# Nanobody substitutions against YmgB/AriR

Target, the biofilm development protein YmgB/AriR: MSIHYLTDSETQNLEKVSIVLGRCVIDLLVRKKIVNTDNILSQIVAEMEKSSDSDEFQLYRTTLEFVGTLSK

Starting nanobody, numbered sequentially along the chain: QVQLVESGGGLVQAGGSLRLSCAASGRTSSISSMGWFRQAQGKEREFVATILVNIGFKYYTNSVKGRFTISRDDATNTVYLQMNSLKPEDTAIYYCAAFILRLGPSGVPSDVDEYWGQGTQVTVSS

Predicted complex (target, then binder):
Amino acid sequence: MSIHYLTDSETQNLEKVSIVLGRCVIDLLVRKKIVNTDNILSQIVAEMEKSSDSDEFQLYRTTLEFVGTLSK
Amino acid sequence: QVQLVESGGGLVQAGGSLRLSCAASGRTSSISSMGWFRQAQGKEREFVATILVNIGFKYYTNSVKGRFTISRDDATNTVYLQMNSLKPEDTAIYYCAAFILRLGPSGVPSDVDEYWGQGTQVTVSS
């Protein structure tokens, strides 16, 4: 699947989820932690815990759902 | 179309325990996660605990970590919340929720459908 076939809405959703995932992976790398599914999920939860905004909370939850659904 | 039926709420002394149950029925094979939220009088509904169905990953709000445990029975599509070391601030209506992640044609997230139970009261007295 190539991202250039996405609708505008799908592109925006992918960009948002990709930013969350990219930030989490960078944080793991900076902290010299293993990049694996469990650590990515835990890092997303850590970021979600800092959120005071309901839209941001929903983005983190959607990212958790996405990673959890596709990791198997 | 997912129906959720909660049970197990009640009155308990501080330091005590309760176990909440939530049975899911209907289109349950599409559920991506199940969880618990709570709403204290005069406050917004807040997240408590979630389990990701596919991989069994569990996560909790900070105030309940180490005291509450979420679990799920795949055979019965029932999720549980074991609540230990209860405090008066845990007093709330506890809602079961189920979430269905919708993927677009390209496999990217497009929406999350939410289904909610009617809630069960938990009251923790000092």

The structures and binding effects described here may be plausible, but all are computed rather than measured.

## S33N

The starting nanobody is the first reference, the design against which a substitution is judged. Its S33, in CDR1, forms a hydrogen bond with target E65. Would S33N disrupt binding?

Yes, predicted binding is severely disrupted, and the nanobody can no longer be placed reliably on the target. Asparagine can also donate hydrogen bonds, but it is bulkier than serine and may not fit beside E65. The reference keeps S33.

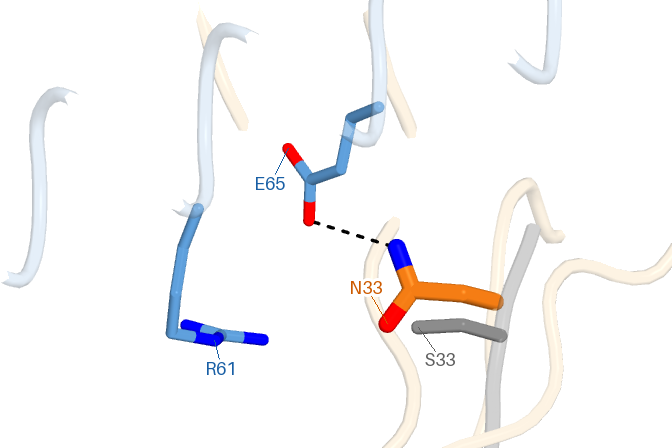
S33N beside target R61 and E65, with the old side chain in gray, the new one in orange and target residues in blue. Here and below, any dashes link polar atoms that lie close in one sampled model; the description keeps to bonds found in a majority of the models.

## F57E

Binder F57, in CDR2, rests against target L41 and V45. Is there any binding benefit from F57E?

None: it is a predicted liability. The glutamate finds no lasting partner, and the salt bridge between binder K65 and target E49 disappears, although some packing forms elsewhere. A charged group is probably a poor cover for this hydrophobic stretch of helix, so F57 stays.

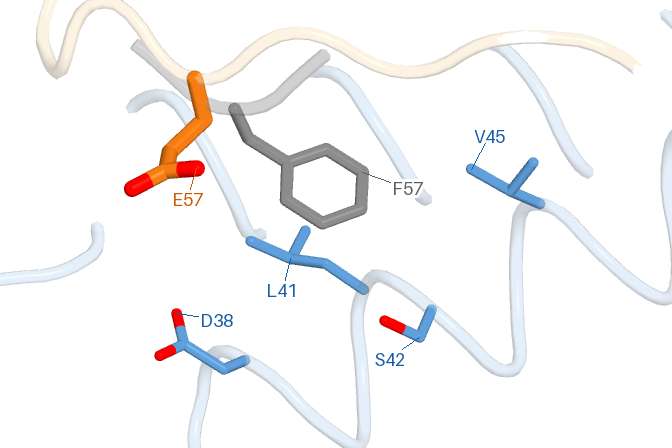
Binder F57E with target D38, L41, S42 and V45.

## S33T

Suppose we introduce S33T, adding a methyl group to the binder serine that bonds to target E65. What happens to binding?

Predicted binding decreases. Threonine keeps the hydrogen bond and also packs against E65, while binder I55 picks up target K72. These contacts do not explain the decline, though a branched side chain may sit awkwardly in a tight space. The reference is unchanged.

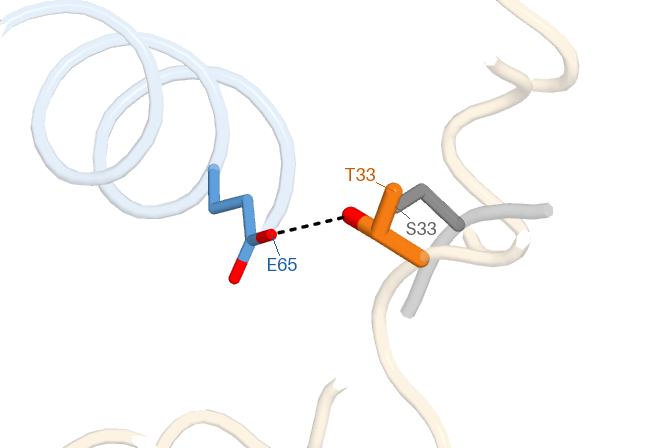
Binder S33T next to target E65.

## Y59V

Binder Y59, in CDR2, lies across target V45, M48 and L64. Is the Y59V design expected to keep, gain or lose binding?

It is likely to lose binding. Valine reaches only V45, and despite new contacts elsewhere, binder N54 and I55 both let go of target G68. The patch seems to need the reach and breadth of the tyrosine ring, which is retained.

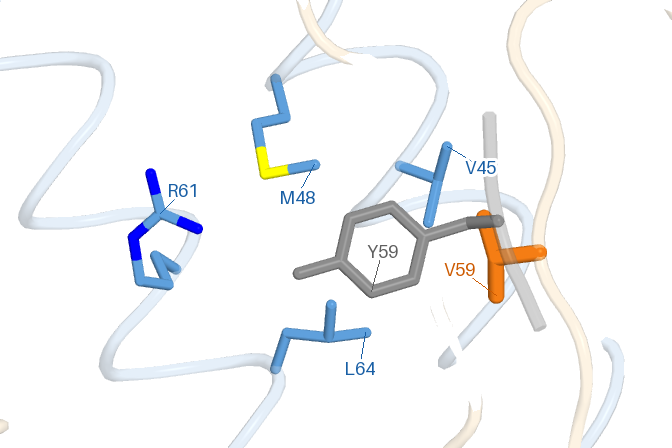
Binder Y59V with target V45, M48, R61 and L64.

## S33K

S33K replaces the binder's small hydrogen-bond partner for target E65 with a long, positively charged side chain. What should this do to the strength of binding, if anything?

It is predicted to weaken it greatly, and no dependable binding arrangement emerges. Opposite charges can attract, but lysine presumably has no room to pair with E65 from this position. Serine remains.

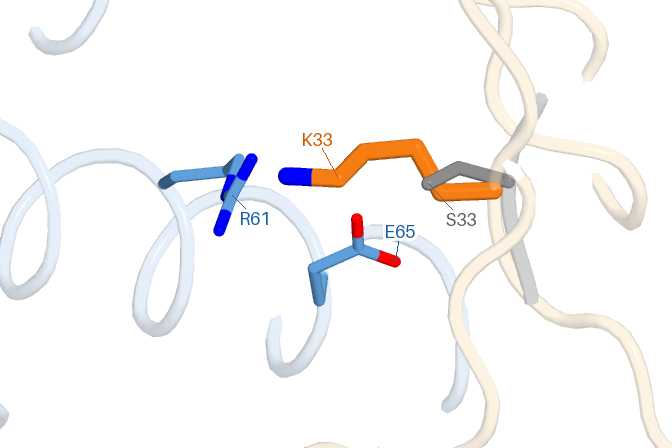
The S33K design laid onto the reference pose, near target R61 and E65.

## P105Y

Binder P105, in CDR3, only grazes target E10. Would P105Y disrupt binding?

No, predicted binding looks undisturbed. Tyrosine also just brushes E10. Binder V108 trades target E10 for L6, and binder L101 and L103 lose target F66, with little net effect. Position 105 probably lies at the rim of the interface, where a larger ring adds little. The reference keeps proline.

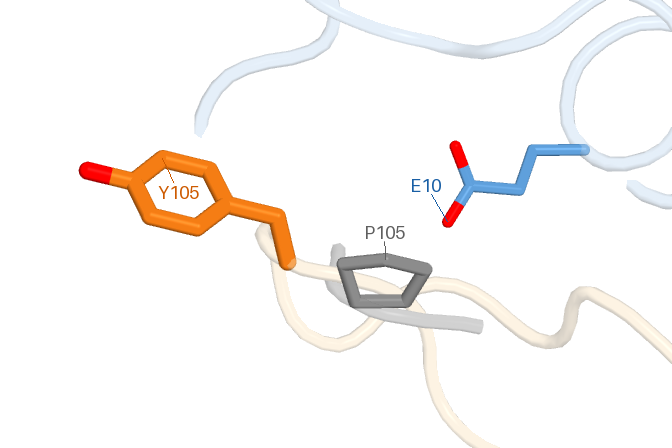
Binder P105Y near target E10.

## I55V and S106G

Binder I55, in CDR2, packs against target G68, while binder S106, in CDR3, skims target M1, L6 and E10. Is there any benefit from combining I55V and S106G?

Yes, there is a predicted benefit, and this design becomes the reference. V55 still meets G68, and G106 has no persistent contact. Binder L52, L101 and P105 gain packing on target L41, T69 and Y5, respectively, while some other contacts lapse. A smaller side chain and a more flexible loop may help the nanobody settle, but neither substitution can be credited alone.

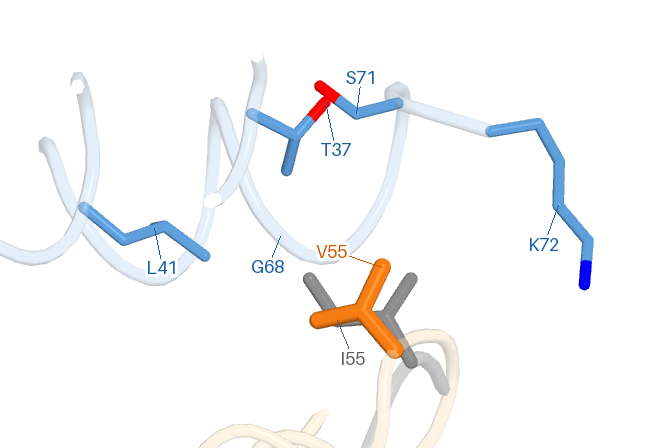
Binder I55V with target T37, L41, G68, S71 and K72.

## P109I

In the new reference, binder P109 in CDR3 touches target F66 and L70. If we introduce P109I, what happens to binding?

Predicted binding increases, and I109 is carried forward. Isoleucine packs against target V17 and F66. Binder S32 and S33 now pack on target E65, though S32 loses its hydrogen bond to it. The gain may owe more to freeing the loop from proline's rigid ring than to the new hydrophobic contact.

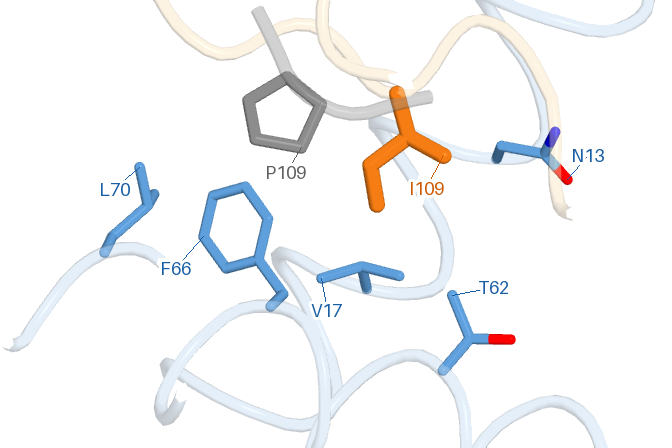
Binder P109I with target N13, V17, T62, F66 and L70.

## S33K alongside V55, G106 and I109

Binder S33 now both bonds to and packs against target E65. In this setting, is the S33K design expected to keep, gain or lose binding?

It is likely to lose a great deal, and again the modelled complex is too uncertain to interpret. The substitutions adopted elsewhere apparently make no room for lysine, and the reference stands.

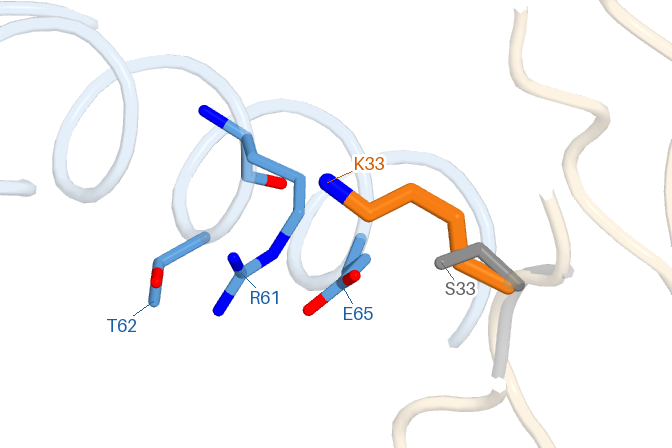
The S33K design laid onto the reference pose, near target R61, T62 and E65.

## S33Y and N54T

Binder S33 holds target E65, while binder N54, in CDR2, bonds to the backbone of target T69 and leans on target K72. What should S33Y and N54T together do to binding?

They are predicted to weaken it sharply, leaving no trustworthy placement on the target. A bulky tyrosine would fit the pattern of crowding at position 33, and threonine may be too short to replace the asparagine's bond. Their effects cannot be separated, and neither is kept.

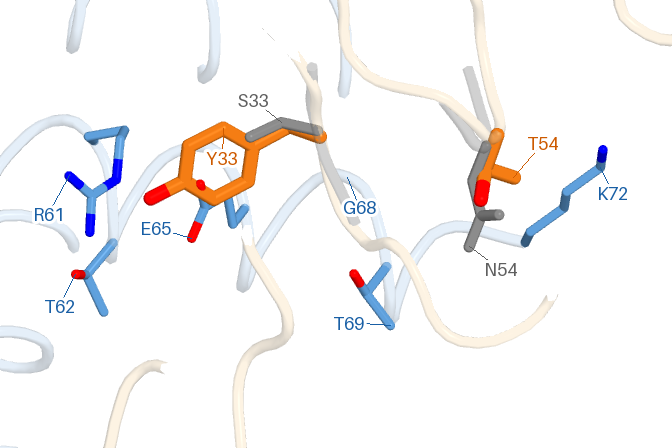
The design with S33Y and N54T laid onto the reference pose, with target R61, T62, E65, G68, T69 and K72.

## F99R

Binder F99, in CDR3, packs against target R61. Would F99R, which puts a positive charge at this position, disrupt binding?

No, it enhances predicted binding, and R99 joins the reference. The arginine packs against target R61 and E65, forms a salt bridge with E65 and donates a hydrogen bond to target T62. Framework residue F37 of the binder also gains contact with R61. The new polar interactions appear to outweigh the repulsion between the neighboring arginines.

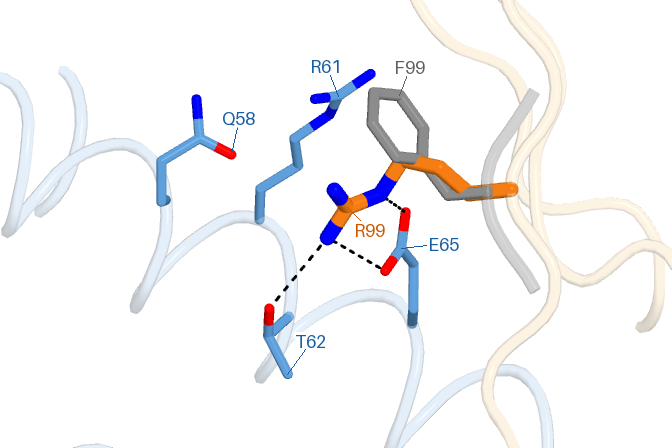
Binder F99R with target Q58, R61, T62 and E65.

## R99H

Binder R99 now engages target R61, T62 and E65. Does R99H bring any binding benefit?

No, it is predicted to do harm. Histidine removes the like-charge pairing with R61, still packs on R61 and E65, and forms a hydrogen bond with E65. However, the salt bridge and the bond to T62 are gone. This suggests that arginine's length and charge both matter, and R99 stays.

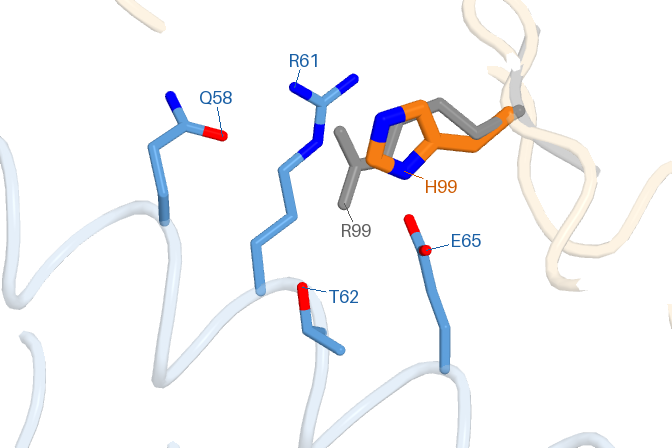
Binder R99H with target Q58, R61, T62 and E65.

## S32Y and Y59T

Binder S32, in CDR1, packs on target E65 and bonds to target T69, while binder Y59 covers target V45, M48 and L64. Suppose we introduce S32Y and Y59T. What happens to binding?

Predicted binding falls steeply, and where the nanobody sits becomes unclear. Threonine probably leaves the hydrophobic patch partly bare, as valine does, and tyrosine may crowd position 32. The loss cannot be assigned to either alone, and the reference takes neither.

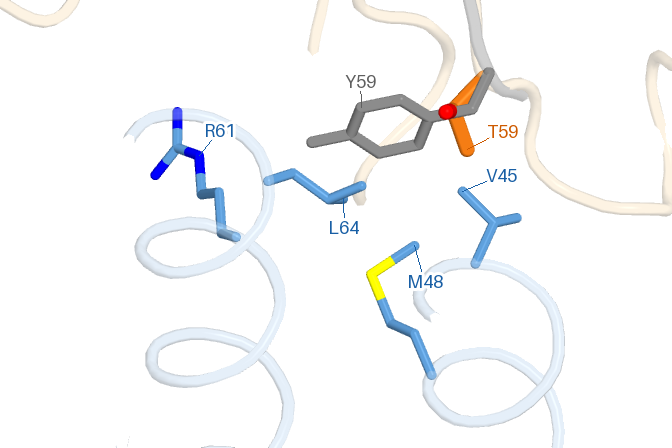
Y59T, with its design laid onto the reference pose, near target V45, M48, R61 and L64.

## S33T alongside R99

Binder S33 now shares target E65 with binder R99, and still bonds to it and packs against it. Is S33T expected to keep, gain or lose binding here?

It is likely to lose binding. Threonine preserves both interactions, but the neighboring binder S32 no longer packs on E65. Even an added methyl group seems to disturb the fit of CDR1, so serine is retained.

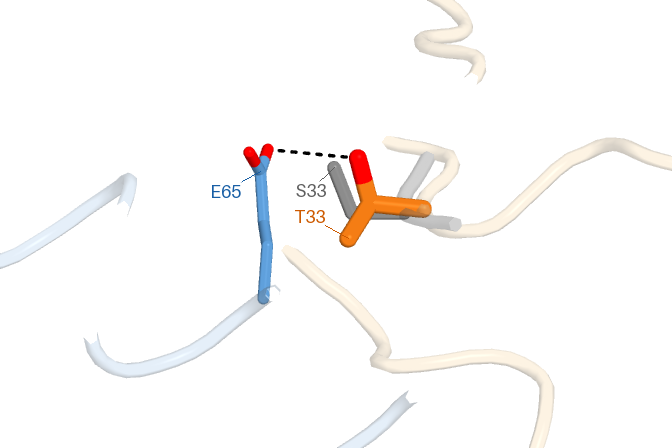
Binder S33T beside target E65.

## I109S

In the current reference, binder I109 packs against target F66. What should I109S do to the strength of binding, if anything?

Probably nothing, as predicted binding is about the same. Serine only brushes target E10 and F66. Binder L101 and V108 lose packing on target E65 and E10, respectively, and binder D111 comes near the similarly charged E10. That all this costs so little supports the idea that removing proline matters more than adding isoleucine. I109 is kept.

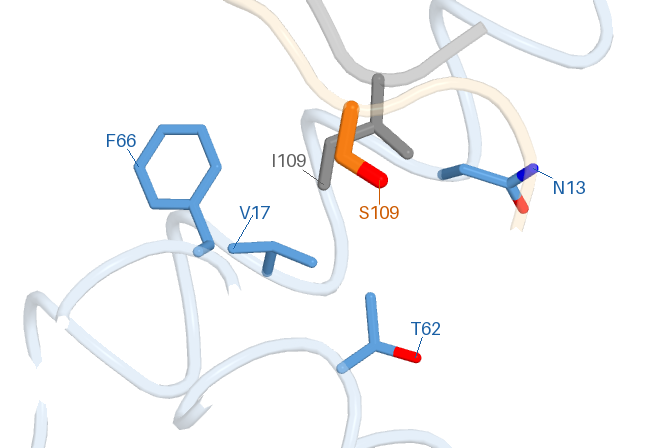
Binder I109S with target N13, V17, T62 and F66.

## P105I

Binder P105 now rests on target H4, in a loop near the start of the target chain. Would P105I disrupt binding?

No, the predicted binding is essentially unchanged. Isoleucine makes the same contact with H4. Together with the tyrosine result, this suggests a tolerant position on the periphery. Proline stays in the reference.

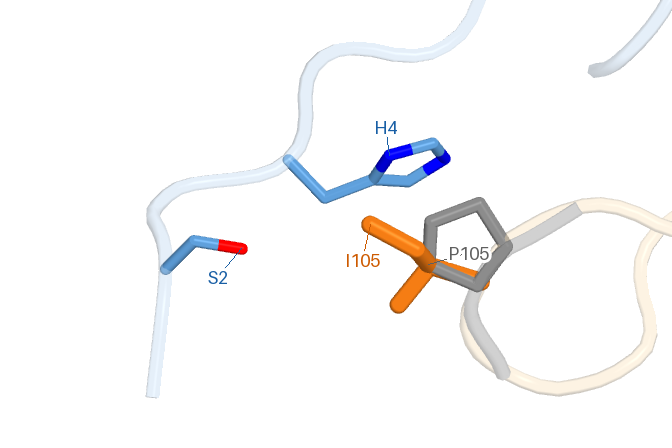
Binder P105I near target S2 and H4.

## F57M and L101W

Binder F57 covers target L41, S42 and V45, and binder L101, in CDR3, packs against target E65 and F66. Is there any benefit from F57M with L101W?

None: the pair is a major predicted liability. The nanobody shifts on the target, with M57 moving to target G68 and K72, and binder L52 leaving target L41 and L64. W101 bonds to E65 and packs on E65, F66 and T69. Either losing the phenyl ring or accommodating tryptophan could displace CDR2 from its hydrophobic patch. Neither substitution is carried forward.

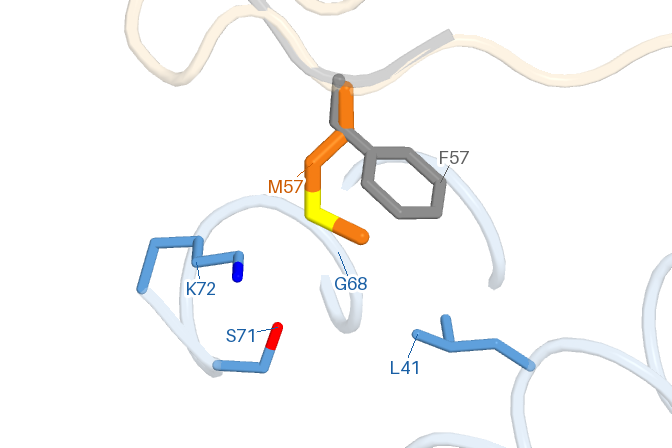
F57M, with the old binder laid onto the new pose, near target L41, G68, S71 and K72.

## S33D

Suppose we introduce S33D, so that a carboxylate replaces the binder hydroxyl that bonds to target E65. What happens to binding?

Predicted binding decreases. Aspartate still packs against E65, but the hydrogen bond gives way to a meeting of like charges, and binder L52 loses its contact with E65. Repulsion probably adds to the poor fit that larger side chains show here. S33 remains.

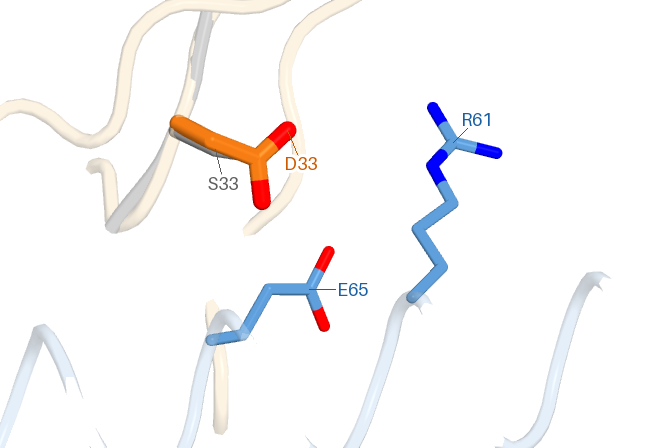
Binder S33D with target R61 and E65.

## L52Q

Binder L52, in CDR2, nestles against target L41, L64 and E65. Is the L52Q design expected to keep, gain or lose binding?

It is likely to lose binding, and by a wide margin. Glutamine retains only L64. Although its neighbors find new packing, binder N54 loses its bond to the backbone of target T69, and binder F37 loses target F57 and R61. A polar amide probably suits the space between the target's leucines poorly, so L52 is kept.

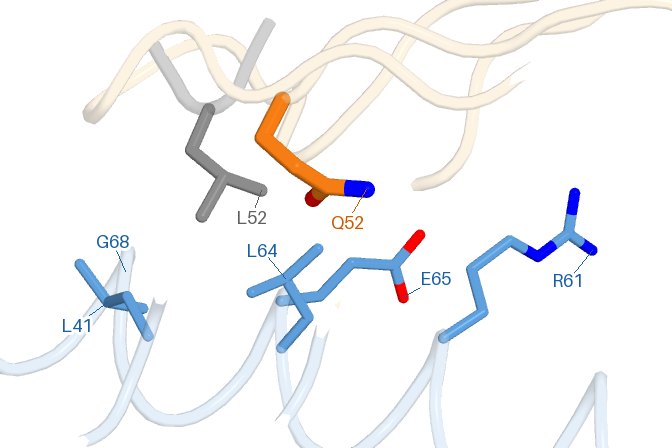
Binder L52Q with target L41, R61, L64, E65 and G68.

## The final design and the target's preferences

The best design carries I55V, F99R, S106G and P109I, and its predicted binding is far better than that of the starting nanobody.

Final sequence: QVQLVESGGGLVQAGGSLRLSCAASGRTSSISSMGWFRQAQGKEREFVATILVNVGFKYYTNSVKGRFTISRDDATNTVYLQMNSLKPEDTAIYYCAARILRLGPGGVISDVDEYWGQGTQVTVSS

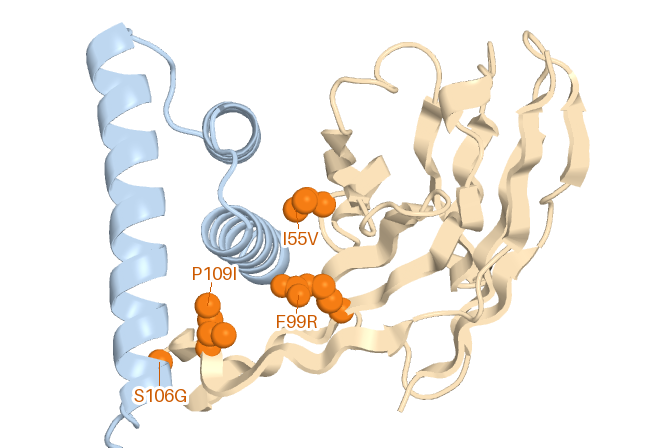
The whole final complex, with the target in pale blue, the binder in pale orange and the side chains that differ from the start as orange spheres.

The predictions favor a binder that surrounds target E65 with well-fitted partners. Serine is preferred at binder position 33, where every replacement tried is predicted to bind worse, whatever its charge. Arginine at binder position 99 reaches both E65 and target T62, apparently worth the price of lying near target R61, which also pairs with binder E114.

They also favor hydrophobic cover for target L41, V45, M48 and L64, supplied by binder L52 and the aromatic F57 and Y59. Polar, charged or shortened replacements there are best avoided. Binder S32, N54 and L101 contact the target stretch from E65 to S71 and are reasonable to preserve, although each is changed only as part of a pair.

The outer part of CDR3 appears more forgiving. Binder position 105 accepts proline, tyrosine or isoleucine, and position 109 seems to prefer freedom from proline, with isoleucine and serine faring about equally. V55 and G106 are favored as a pair, with their separate contributions unknown.